Biochemist: The target is the bacterial large ribosomal subunit protein bL17.

Its sequence: MRHQRSGKKLGRNSAHRKALYSNLAGALIEHGRIQTTEAKAKAVKPFAEKLITLGKRGDLHARRQALAALRSNDVVHRLFAEIAPRFSDRPGGYTRIVKLGPRQGDAADMVYLELVDFEPATSPLAPPRARREDTAPAEA

The starting minibinder: SIYEELLEKIKEYDNLLEFLDDAIDIIDESGNEKLDYVAMSAWMLYTISDDEEEKRRIVEEALEKIEEIEEEEQ

Structural biologist: All structures and effects discussed here come from computation, not from experiment.

Biochemist: What does D22Y+W43E do to the starting binder?

Structural biologist: It is predicted to impair binding. Binder Trp43, on helix 3, originally rests against target Lys18, while Asp22, on helix 2, has no stable partner. The variant cannot be placed reliably on the target, so neither swap can be singled out.

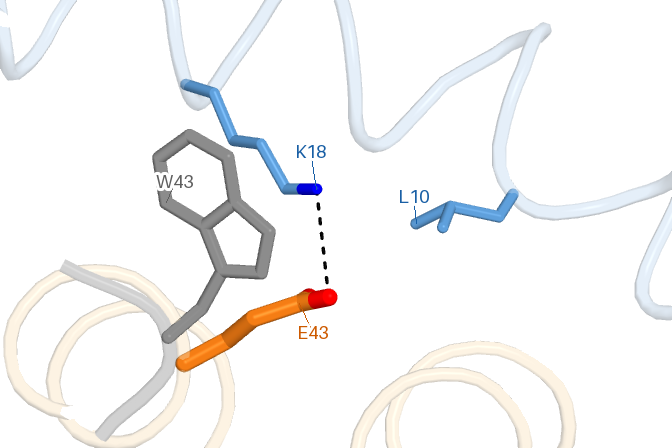
W43E near target Leu10 and Lys18, with the old side chain gray, the new one orange and target residues blue. Each close-up shows one of several predicted models, with close polar atoms joined by dashes; a bond that most other predictions lack is treated as absent in the text.

Biochemist: And W43D alone?

Structural biologist: That scores below the start. The short aspartate only grazes target Ser14 and Lys18, which suggests that a negative charge near the lysine cannot replace the broad surface of the tryptophan ring.

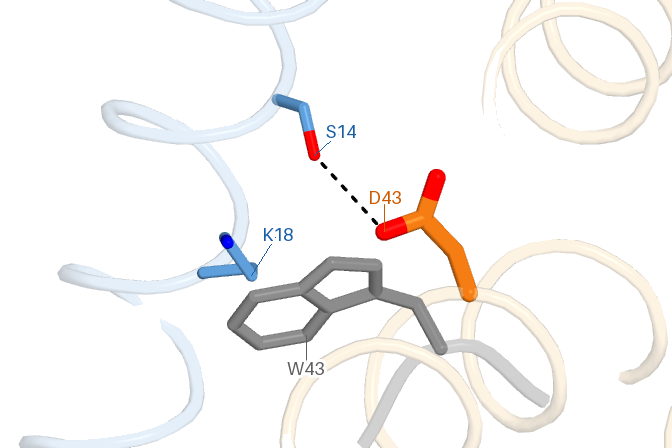
W43D with target Ser14 and Lys18.

Biochemist: How about D36E+T47R, both on helix 3?

Structural biologist: The pair is predicted to improve binding and becomes the best design so far. Binder Glu36 keeps aspartate's salt bridge to target Arg17, though a backbone hydrogen bond goes. Binder Arg47 brushes target Gln65, Ala68 and Ala69, where threonine had no lasting contact. Longer reach may help at either position.

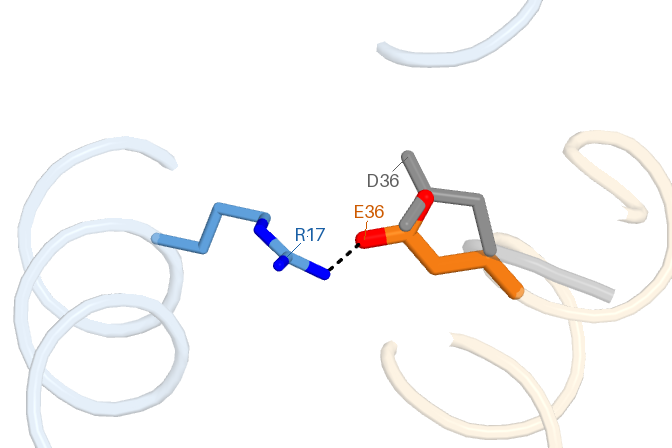
D36E beside target Arg17.

Biochemist: Building on that, what does M40I do?

Structural biologist: It is predicted to be harmless, but brings no gain, so methionine stays. On binder helix 3, Met40 lies against target Arg17, Lys18 and Tyr21. Isoleucine gives up Lys18, and the remaining packing apparently suffices.

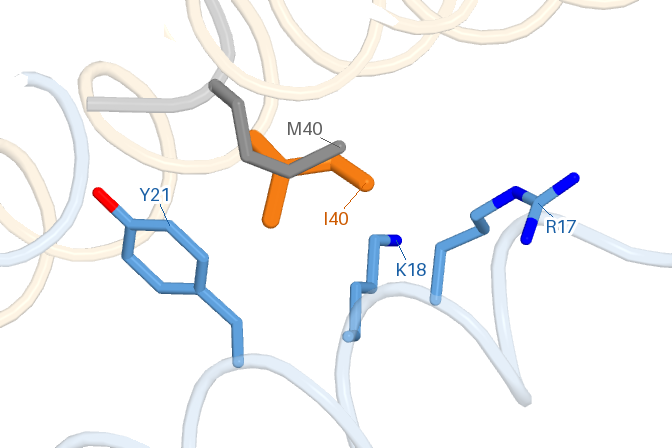
M40I with target Arg17, Lys18 and Tyr21.

Biochemist: And next door, S41R?

Structural biologist: This swap is expected to enhance affinity, and it is carried forward. Binder Ser41 touches target Ala43 and hydrogen-bonds to its backbone. Arginine loses that bond but lies against both Ala43 and Pro46, so the benefit may come from packing its long side chain.

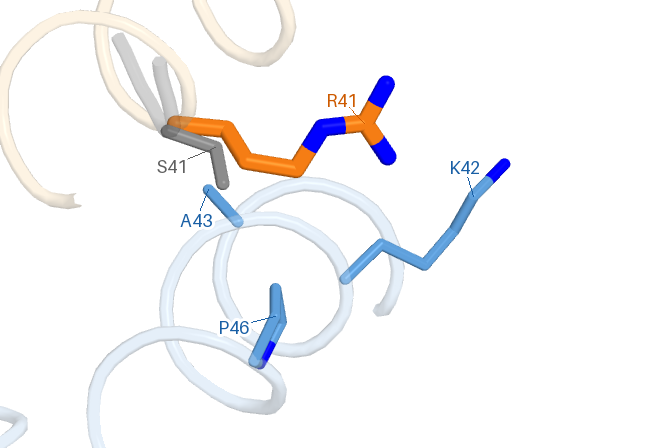
S41R with target Lys42, Ala43 and Pro46.

Biochemist: What happens with M40F?

Structural biologist: It scores level with the best design so far and is not kept. Phenylalanine covers target Arg17, Lys18 and Tyr21 as methionine does. The site seems to accept sizeable hydrophobic residues of different shapes.

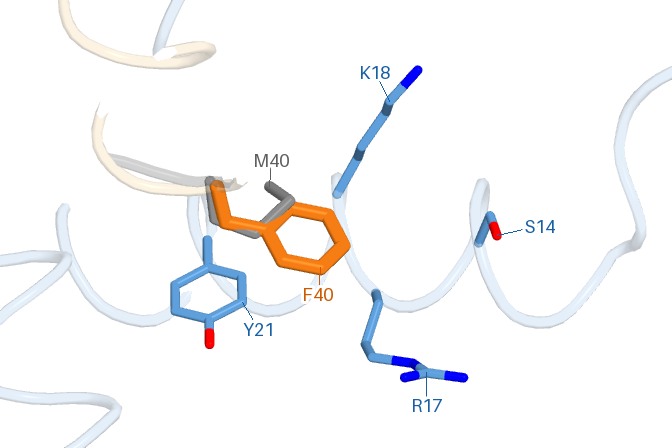
M40F among target Ser14, Arg17, Lys18 and Tyr21.

Biochemist: What about Y37T+M44Y?

Structural biologist: That is predicted to impair binding severely. On binder helix 3, Tyr37 covers target Ala39, Lys42 and Ala43, while Met44 nestles among target Tyr21, Ala43, Val44 and Phe47. The variant has no trustworthy bound arrangement. Threonine may be too small, or a rigid tyrosine may not fit where flexible methionine does, but both are guesses.

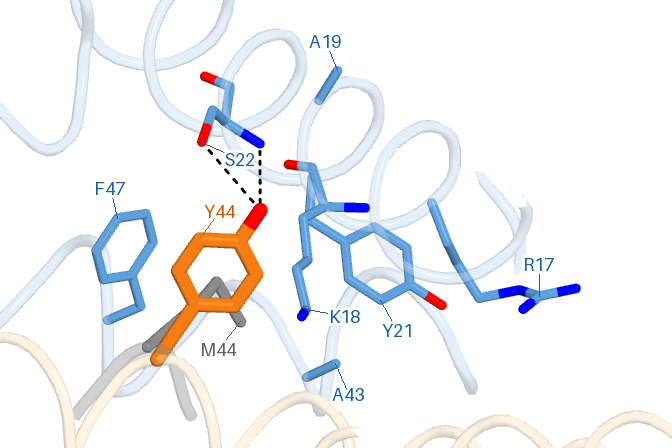
M44Y with nearby target residues including Tyr21, Ala43 and Phe47.

Biochemist: How does E33G fare?

Structural biologist: It is expected to reduce affinity. Neither residue at binder position 33 holds a contact with the target, yet binder Tyr37 loses its packing against target Ala43. Glycine favors helices poorly and might loosen this part of helix 3.

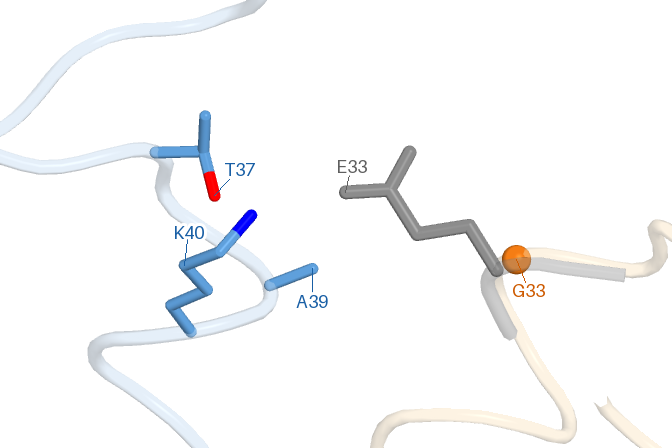
E33G near target Thr37, Ala39 and Lys40.

Biochemist: And E29W, on helix 2?

Structural biologist: Predicted binding is essentially unchanged, so glutamate stays. Binder Glu29 has no regular partner, and tryptophan merely skims target Leu10, probably burying too little surface to matter.

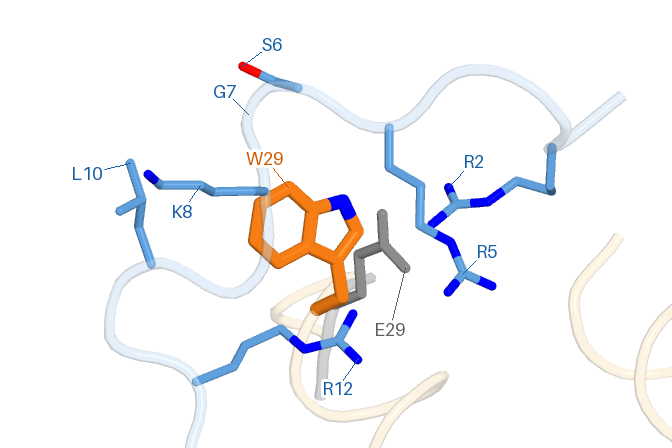
W29 is introduced by E29W near target residues including Lys8, Leu10 and Arg12.

Biochemist: What does W43E do by itself?

Structural biologist: It scores below the best design so far. Glutamate keeps the packing against target Lys18 and adds a salt bridge, and binder Asp25 gains a hydrogen bond to the backbone of target Ser14. However, binder Arg47 loses a hydrogen bond that it by now makes to the backbone of target Ala68. As with aspartate, charge seems a poor trade for the ring.

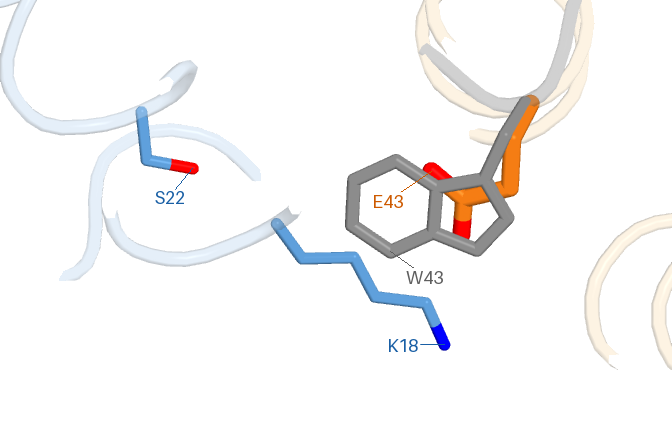
W43E with target Lys18 and Ser22.

Biochemist: What about E36L+R47T?

Structural biologist: Together they are predicted to be very harmful. Binder Leu36 still touches target Arg17, but lacks glutamate's salt bridge to it and hydrogen bond to target Tyr21. Binder Thr47 loses the Ala68 bond and only grazes target Phe47, and binder Asp50 lets go of target Gln65. New contacts from binder Ile24 and Asp25 apparently cannot offset these polar losses.

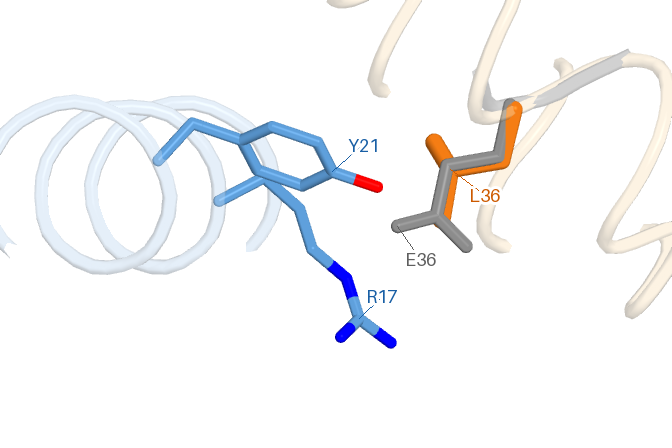
E36L beside target Arg17 and Tyr21.

Biochemist: And M40A+R41A?

Structural biologist: This variant scores far below the best design so far. Binder Ala40 keeps only target Tyr21, losing Arg17 and Lys18, and binder Ala41 keeps target Ala43 but misses Pro46. Elsewhere in the binder, Tyr37 gains packing, while Met44 loses target Ala43 and Asp25 its bond to target Ser14. Methyl groups probably leave this stretch underfilled, though each swap's share is unknown.

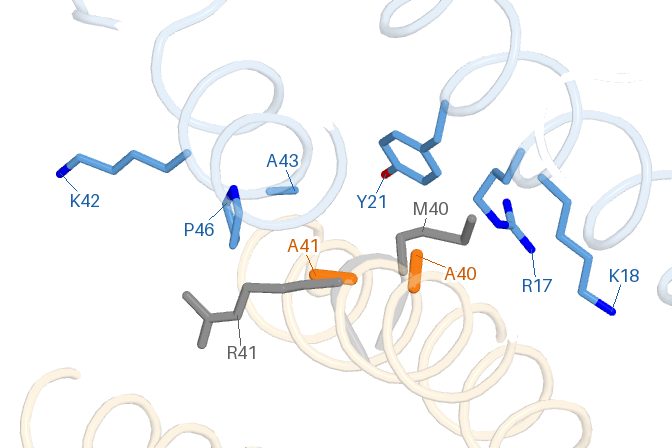
M40A+R41A with target Arg17, Lys18, Tyr21, Lys42, Ala43 and Pro46.

Biochemist: How does E33D+I48Y compare?

Structural biologist: It is expected to reduce affinity sharply. Binder Ile48, on helix 3, sits against target Phe47, Lys50 and Leu51. Tyrosine keeps Phe47 and a backbone hydrogen bond to Gln65 but trades the others for Ala69, and binder Arg47 loses its Ala68 bond. Binder Asp33 just reaches target Ala39. A poorly fitting ring is plausible, but the swaps are not separated.

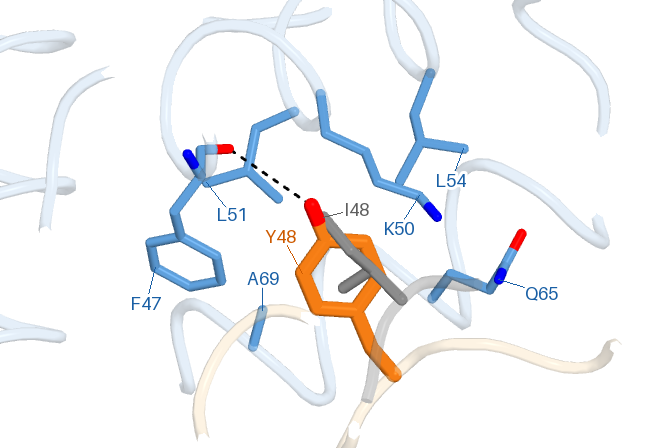
I48Y with target Phe47, Lys50, Leu51, Leu54, Gln65 and Ala69.

Biochemist: What about D22L?

Structural biologist: It is predicted to be helpful and joins the best design so far. Neither aspartate nor leucine at this helix 2 position engages the target consistently, so the contacts do not explain the gain.

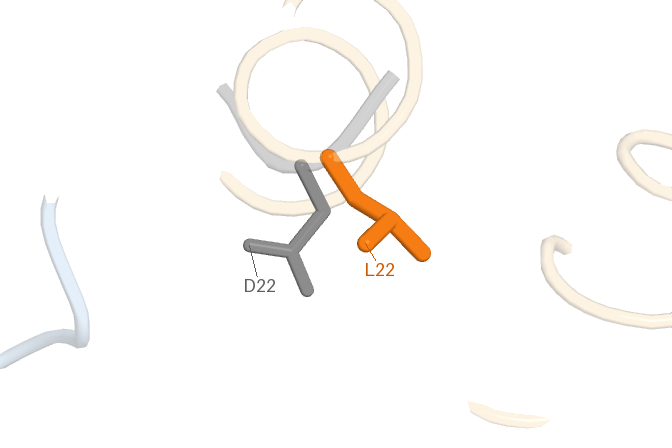
D22L, with no target residue near enough to draw.

Biochemist: And D21Q+I24N, on the same helix?

Structural biologist: The pair is predicted to impair binding greatly. Binder Asp21 forms a salt bridge with target Lys18, whereas neutral glutamine rests on target Leu10. Binder Ile24 packs against target Ser14, which asparagine hardly meets. Binder Asp25 gains a bond to the backbone of target Gly11, but Glu36 loses its bond to target Tyr21. Lost charge pairing and lost packing may both contribute.

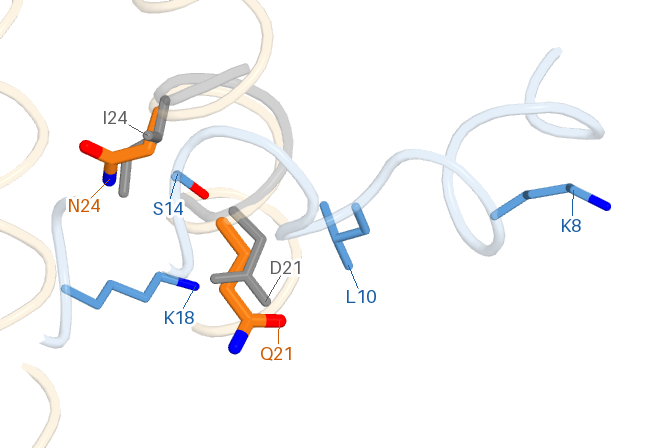
D21Q+I24N with target Lys8, Leu10, Ser14 and Lys18.

Biochemist: What does D50A do?

Structural biologist: It is predicted to be harmful. From the loop after helix 3, binder Asp50 hydrogen-bonds to target His61 and Gln65. Alanine stays faintly in touch with both, but its side chain cannot accept hydrogen bonds, the likely reason for the loss.

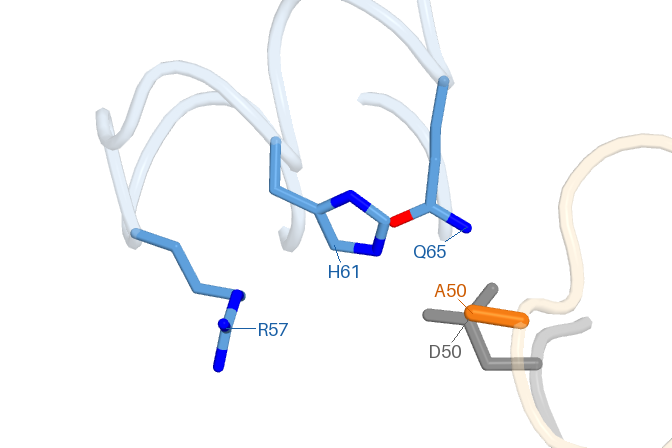
D50A with target Arg57, His61 and Gln65.

Biochemist: And R47K?

Structural biologist: Lysine scores below arginine. Binder Arg47 bonds to the backbone of target Ala68 despite the like charge of target Arg71 nearby. Lysine only brushes Ala68, and binder Asp50 loses its bond to target Gln65. Arginine's reach and hydrogen-bonding geometry seem to matter beyond its charge.

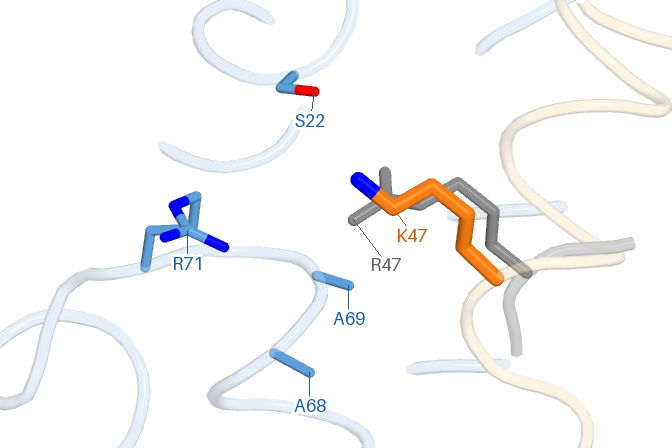
R47K with target Ser22, Ala68, Ala69 and Arg71.

Biochemist: Which design is best overall?

Structural biologist: The one carrying D22L+D36E+S41R+T47R, which scores far above the start and has a confidently predicted interface.

Its sequence: SIYEELLEKIKEYDNLLEFLDLAIDIIDESGNEKLEYVAMRAWMLYRISDDEEEKRRIVEEALEKIEEIEEEEQ

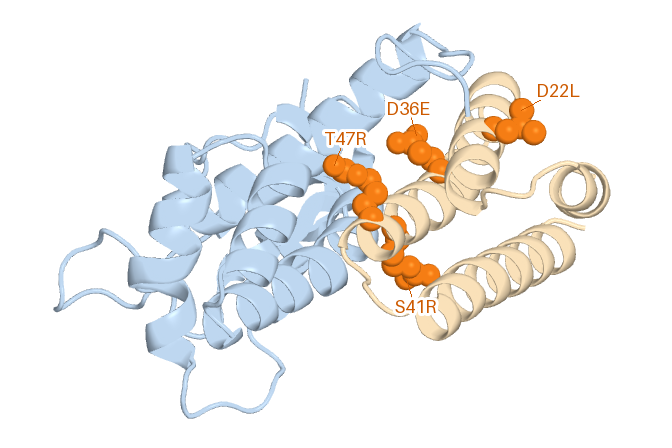
The final complex, with the target pale blue, the binder pale orange and the changed side chains as orange spheres.

Biochemist: So what does this target want from a binder?

Structural biologist: The predictions favor a closely packed helix 3 bordered by acidic residues. At the center, binder Tyr37, Met44, Leu45 and Ile48 cover the target surface around Tyr21, Ala39, Ala43, Pro46 and Phe47. Binder position 40 accepts methionine, isoleucine or phenylalanine, and position 43 prefers tryptophan to an acid against target Lys18. Arginine suits binder position 41, apparently for packing, and position 47, for reaching the backbone of target Ala68.

Around that center, binder Asp21 pairs with target Lys18, Asp28 and Glu36 with target Arg17, and Glu54 with target Lys50, while Asp50 hydrogen-bonds to target His61 and Gln65. Leucine is favored over aspartate at binder position 22, without an evident contact.

In the binder, the predictions argue against acids at 43, glycine at 33, lysine at 47 and alanine at 50. On the evidence of paired swaps only, they also discourage shrinking the packing residues, placing tyrosine at 44 or 48, and removing the acids at 21 and 36.